A minibinder against a Moorena DUF1822 domain-containing protein

The binder covers a surface of the Moorena DUF1822 domain-containing protein where a largely helical stretch, with both polar and hydrophobic side chains exposed, lies beside an acidic loop. It is a helical minibinder of 68 residues and meets this surface with its first and third helices.

Target sequence: MVTLPEPAHQLAEKRCQQQSNLEKAEQVYLNTLAVYAVNDYLQGLEFETDLYSSDSHNSIMHTFLDVADLVVKNYGKLECKPVSPDAEFVYVPEEVWQDRIGYIAVQLNDSLTEAKLLGFVENVTTNELPLRQLQPMAYFPEYLQDLPRKSTDSREV

Starting binder sequence: SRERETEQGIEWALERMSPRARREGERLVRQRKREMRGSPDPAGALLEIFLEVLVIFKRDLRRQRAQQ

The predicted pose of the binder on its target:
Amino acid sequence: MVTLPEPAHQLAEKRCQQQSNLEKAEQVYLNTLAVYAVNDYLQGLEFETDLYSSDSHNSIMHTFLDVADLVVKNYGKLECKPVSPDAEFVYVPEEVWQDRIGYIAVQLNDSLTEAKLLGFVENVTTNELPLRQLQPMAYFPEYLQDLPRKSTDSREV
Amino acid sequence: SRERETEQGIEWALERMSPRARREGERLVRQRKREMRGSPDPAGALLEIFLEVLVIFKRDLRRQRAQQ
């Protein structure tokens, strides 16, 4: 269980106000809260993260795509998808099936004051991922630590 | 800026395409950028390019999925 502090709501508001469509604005708001919750979780585990270099921080990207990623420095991008308390599935659109090191389902309570990290998967092959298929978050730190770290000088040519 | 974010979106999509789709997308971008020279609305023109690139991108995603 992760508390959603005022800075999480400030970031979510800043991002969603870039959207004129109400349904899209809500999507961006909830996505940002989910991303922020995972950010706090990972920083508590002393991983370096970046909320601002992600696809989900780019206003053009979250206007036309359903992106909810967090950059984990030297590893890659984690997709952090929000779900309601009664959900049985988490939605993962095809545009984020690549270029992600993992997918975390984040349950947001109705008042948007608390988040629960329900679990994760390494890869997705369906738009509607059953929550029962998630690996427990207790295994996530080991999963991340076992990933190959990205070379800082690869792809320079 | 909105133009910078749009260019980032175009690059994002092109980088994730198969080699065939990427070549198609890059040709499209070059052609549209030539057509937009002197545009009074460079941000809007770039957005239209991004939307066309997204059509190619989503079509390529479906093609890759069908080949699995």

All structures and binding outcomes here are computed predictions, not measurements. Each mutant carries one or more swaps in the binder and is compared with the baseline, the best design up to that point.

Introduced into the binder, R2Y/E5K gives a predicted affinity that is severely compromised. Binder E5 hydrogen bonds to target N58 and S59, whereas lysine only rests against target N58 and I60. Position 2 grazes target I60 either way, so the lost bonds are the likelier cause, though the swaps are not separated.

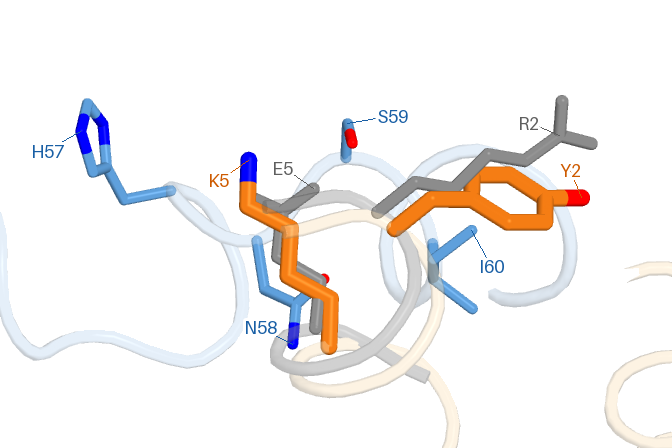
E5K and R2Y near target N58, S59 and I60, with old side chains in gray, new ones in orange and target residues in blue. In every panel, a dashed line is a polar contact in that particular model; some don't hold up in repeat predictions, and the text doesn't count them.

The thing to know about W12V is that it weakens the modelled interaction. The tryptophan in helix 1 hydrogen bonds to target D55 and lies against target M61, L65 and E95. Valine seems too short to span that patch, and a new salt bridge from binder R16 to target D55 does not make up the loss.

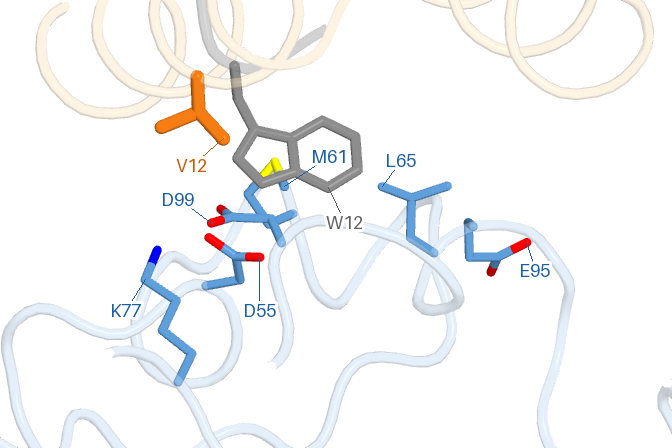
W12V among target D55, M61, L65 and E95.

Predicted binding strength for the R65L mutant is higher than for the baseline. Leucine, near the end of helix 3, gives up a salt bridge to target E94 but stays against target E94 and W97. Nonpolar contact may serve better here than the charge pair. This mutant becomes the baseline.

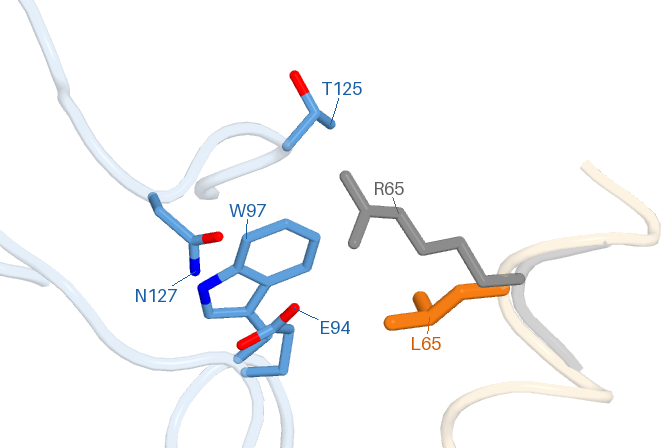
R65L beside target E94 and W97.

The R20E/K58R/L65R mutant is predicted to bind the target far worse. Binder R65 regains its salt bridge and R58 hydrogen bonds to the backbone of target F64, but binder L61 loses contact with target E94. Position 20, in helix 2, has no lasting contact in either form. Undoing the previous gain probably accounts for part of the drop.

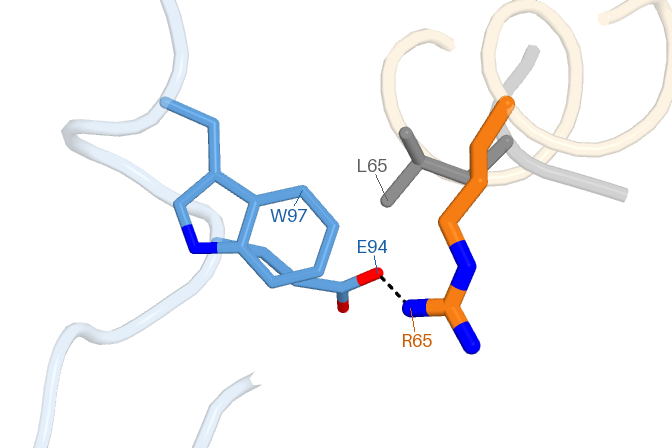
The L65R swap with target E94 and W97.

Once in the binder, Q64K leaves computed affinity badly compromised. Both glutamine and lysine only brush target Q98 in this background, so the contacts do not explain the result.

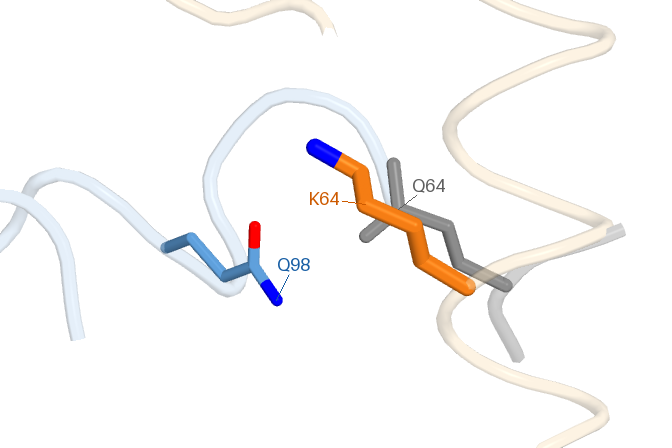
Q64K next to target Q98.

The main point about Q8R/F50L/L51I is that it greatly weakens the predicted interaction. In the baseline, binder Q8 hydrogen bonds to target N58, F50 covers target I60 and F64, and L51 also meets F64. The mutant cannot be placed reliably on the target. Disturbed hydrophobic packing is plausible, but no single swap can be blamed.

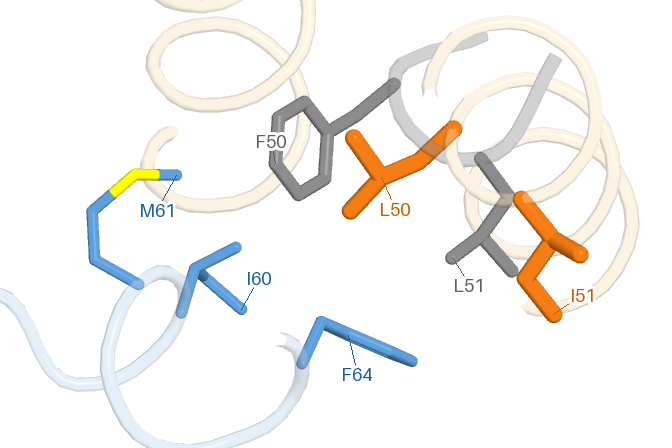
F50L and L51I by target I60, M61 and F64.

Modelled binding strength for the L51K mutant seems level with the baseline. Lysine still leans on target F64, presumably through the hydrocarbon part of its side chain, and binder R62 gains a salt bridge to target E94. The baseline is unchanged.

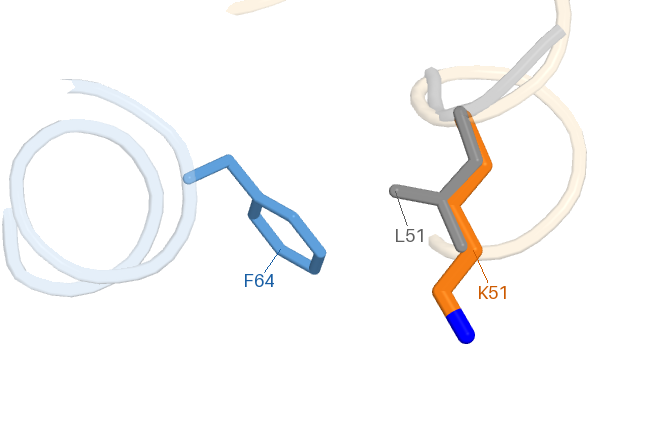
L51K against target F64.

The T6S/W12Q mutant is expected to bind much worse. Binder T6 only skims target I60, while W12 engages target D55, M61 and L65. Losing the large ring is the natural suspect, but the mutant has no dependable modelled position from which to read new contacts.

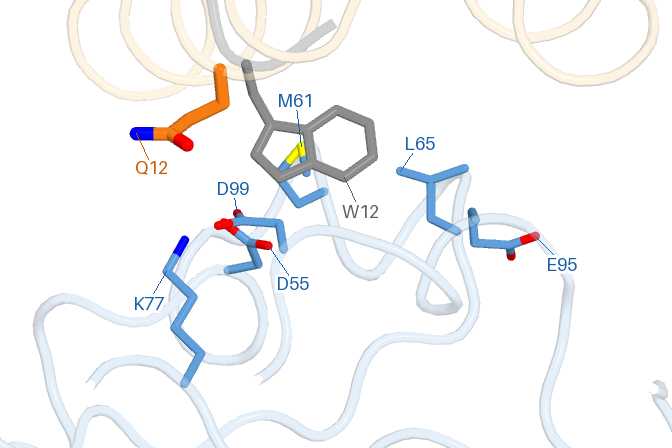
W12Q with target D55, M61 and L65 nearby.

Introduced together, G9A/L65R gives an improved predicted affinity. Alanine adds a methyl group to helix 1 that settles against target I60 and M61, where glycine made little contact. Arginine restores the salt bridge to target E94. Because that reversal leaves G9A as the only difference from the starting design, the gain can be credited to alanine, probably through filling a small gap and steadying the helix. This is the new baseline.

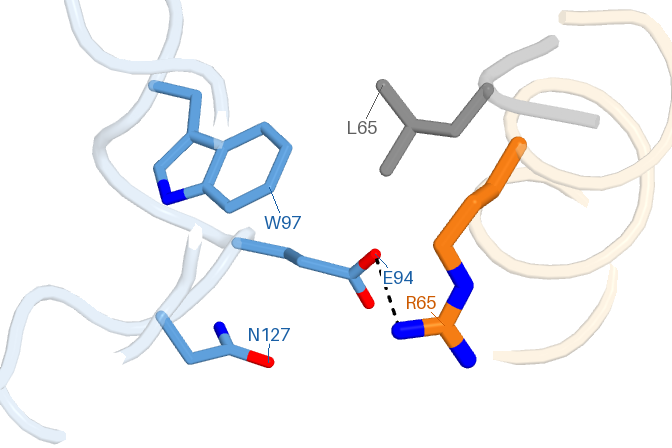
L65R alongside target E94, W97 and N127.

The thing to know about R2L/A13L/L51K is that it strengthens the computed interaction. Position 2 keeps its contact with target I60 and position 51 with target F64. Position 13 makes no persistent contact before or after, and binder Q8 loses its hydrogen bond to target N58. These contacts offer no clear reason for the gain. All three swaps pass into the baseline.

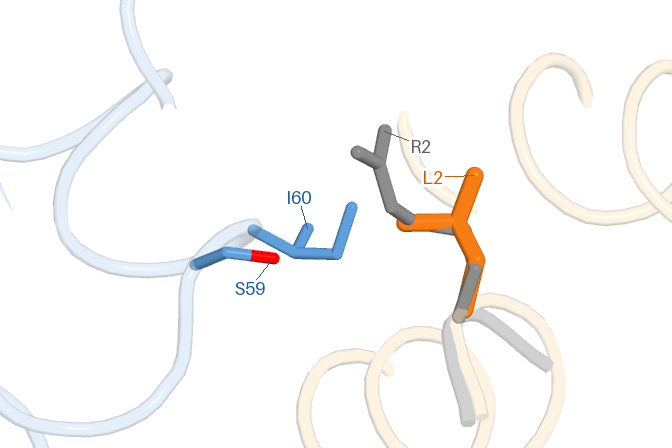
R2L near target S59 and I60.

Predicted binding strength for the E5A/L54E/L61I mutant is far below the baseline. Alanine keeps the backbone hydrogen bond to target N58 but loses those to target S59. Glutamate at 54 brings a charge to where leucine lay on target F64, and that contact fades. Isoleucine at 61 still meets target E94, so either of the first two swaps looks a likelier cause.

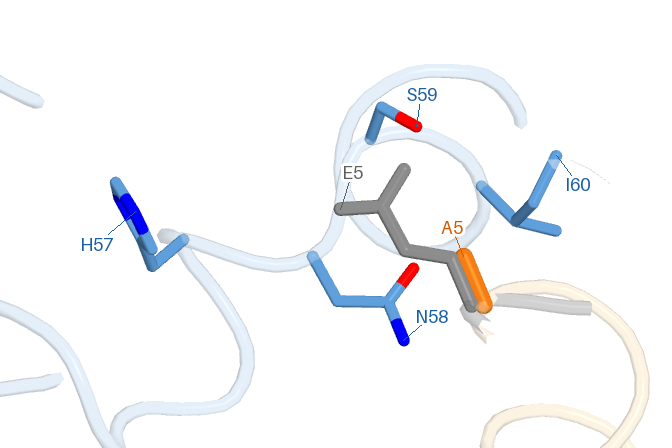
E5A facing target N58, S59 and I60.

The L2E/L47D mutant binds far worse in the model. Binder position 2 lets go of target I60, position 47 shifts from target F64 to I60, and binder E5 and A9 also lose contacts. Carboxylates appear to be poor replacements for leucines around this hydrophobic patch, although their separate effects are unknown.

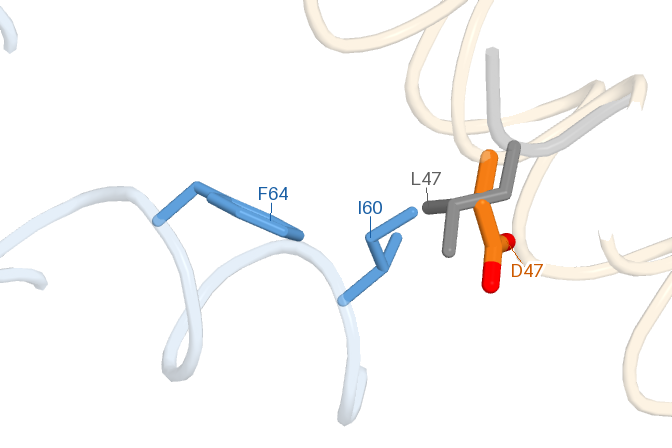
L47D beside target I60 and F64.

With R62K/Q67A in the binder, predicted affinity is conserved. Neither position, both late in helix 3, holds a stable contact with the target before or after, which fits the lack of effect. The swaps are not kept.

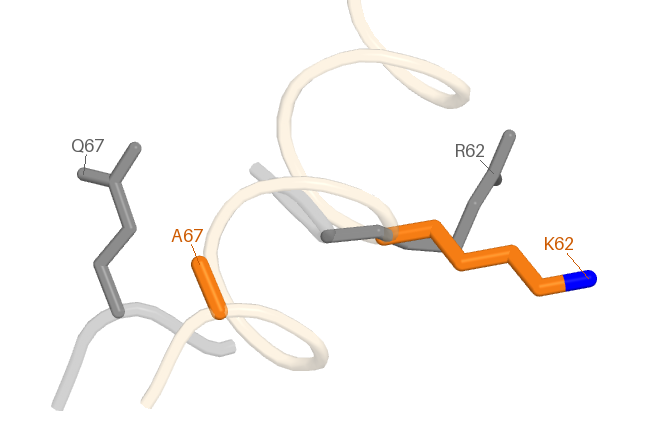
R62K and Q67A, with no target residue close enough to draw.

What matters about L2V/E5F/F50W is that it sharply weakens the expected interaction. The baseline uses these positions to hydrogen bond with target N58 and S59 and to cover target I60 and F64. Phenylalanine cannot make glutamate's side-chain bonds, and tryptophan may crowd the patch, but both ideas are guesses because the mutant's placement is uncertain.

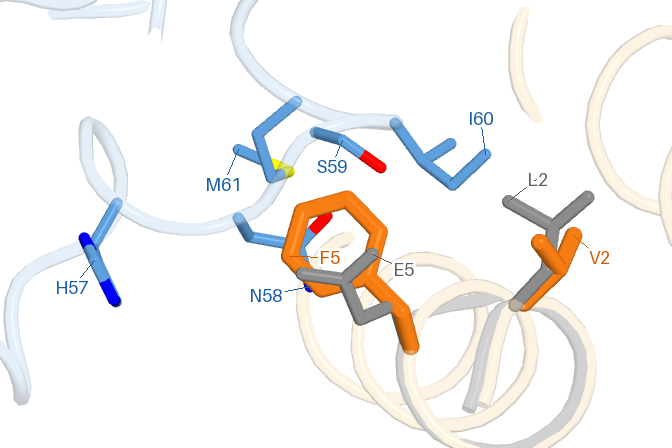
E5F and L2V near target N58, S59 and I60, with the mutant laid onto the earlier design's pose.

Computed binding strength for the L2R mutant seems on a par with the baseline. Arginine contacts target I60 as leucine does. This suggests that the earlier gain from R2L/A13L/L51K owes little to position 2. Since L51K alone was also neutral, A13L is a candidate, though it has not been isolated. The baseline keeps L2.

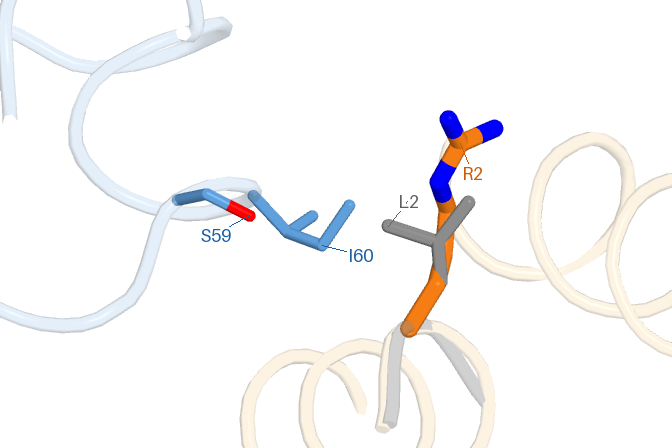
L2R next to target S59 and I60.

The L2Q/W12R/L54Y mutant is predicted to bind about as well as the baseline. Arginine at 12 keeps contact with target M61, forms a salt bridge to target D55 and hydrogen bonds to the backbone of target S53, but sits near the positive target K77. Tyrosine at 54 lies against target F64 and L65 and bonds to the F64 backbone, while glutamine at 2 hardly reaches target I60. Gains and losses may cancel, and the baseline stands.

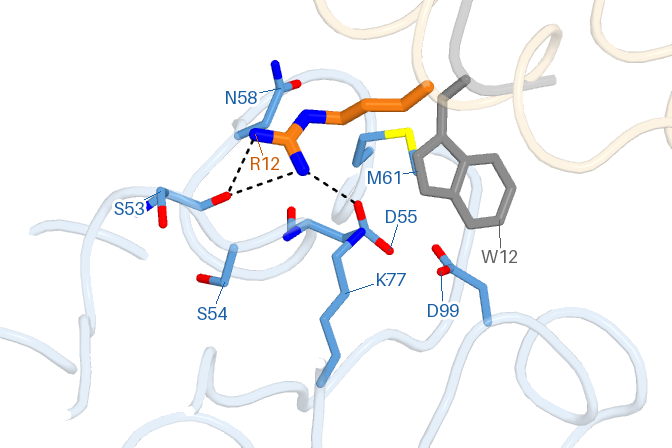
W12R among target S53, D55, M61 and K77.

Introduced into the binder, Q8I/A9V gives a modelled affinity that is heavily compromised. In the baseline, binder Q8 only grazes target N58, while A9 sits against target I60 and M61. Branched valine may be too bulky for a space that suits alanine, but no trustworthy complex emerges, and Q8I could contribute.

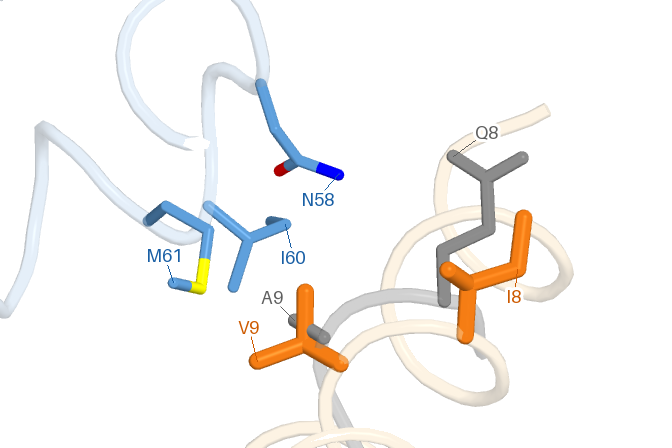
A9V and Q8I by target N58, I60 and M61.

The thing to know about T6Y/W12R is that it weakens the predicted interaction. Arginine again pairs with target D55 close to target K77, and lacks tryptophan's contact with target L65. Tyrosine comes to rest on target I60 as binder L2 leaves it, and binder E5 loses its packing against target N58. The cost could come from crowding by tyrosine, or from W12R without L54Y to offset it.

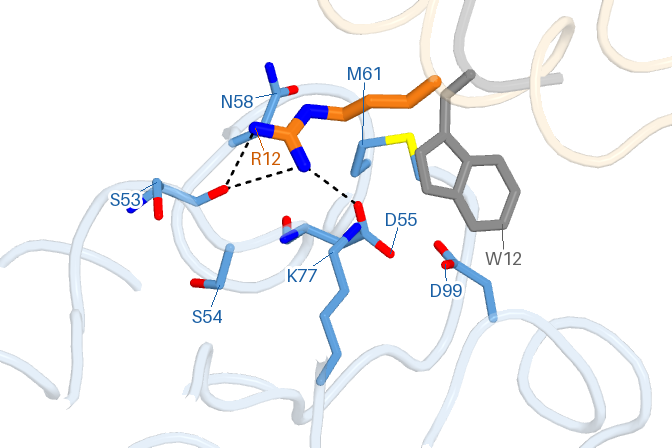
W12R with target S53, D55, N58, M61 and K77 around it.

The best design overall is the starting binder with R2L/G9A/A13L/L51K. It is predicted to bind far better than the start, and its interface is modelled with confidence.

Final binder sequence: SLERETEQAIEWLLERMSPRARREGERLVRQRKREMRGSPDPAGALLEIFKEVLVIFKRDLRRQRAQQ

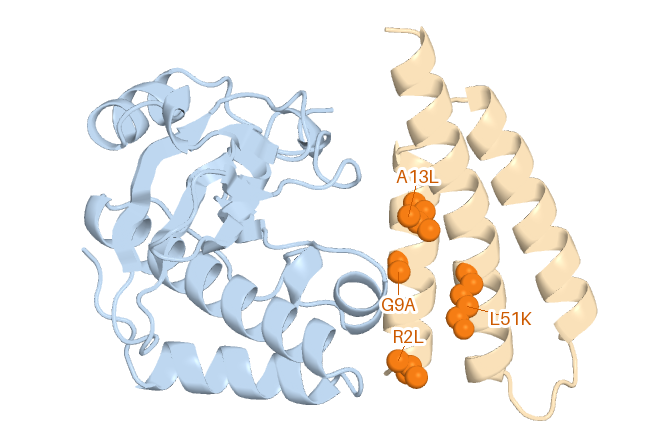
The whole final complex, with the target in pale blue, the binder in pale orange and side chains that differ from the start as orange spheres.

On binder helix 1, the predictions favor glutamate at 5 to hydrogen bond with target N58 and S59, a small alanine at 9 against target I60 and M61, and tryptophan at 12 to span target D55, M61 and L65. Arginine at 12 holds level only in the company of L2Q/L54Y. On helix 3, they favor hydrophobic L47, F50 and L54 around target F64, with either leucine or lysine at 51. The target's acidic loop takes salt bridges at D99, E95 and E94 from binder R16, K58 and R65, with binder F57 and L61 packed alongside, although the bridge from 65 is dispensable. Binder Q64, near target Q98, is better left as glutamine than changed to lysine.

The predictions disfavor valine at binder position 12, and also mutants that replace E5 or F50, put valine at 9, or bring acidic side chains to the target's I60 and F64 patch, though those lessons rest on combined swaps. Binder position 2 accepts leucine or arginine, and positions 62 and 67 appear to leave room for change.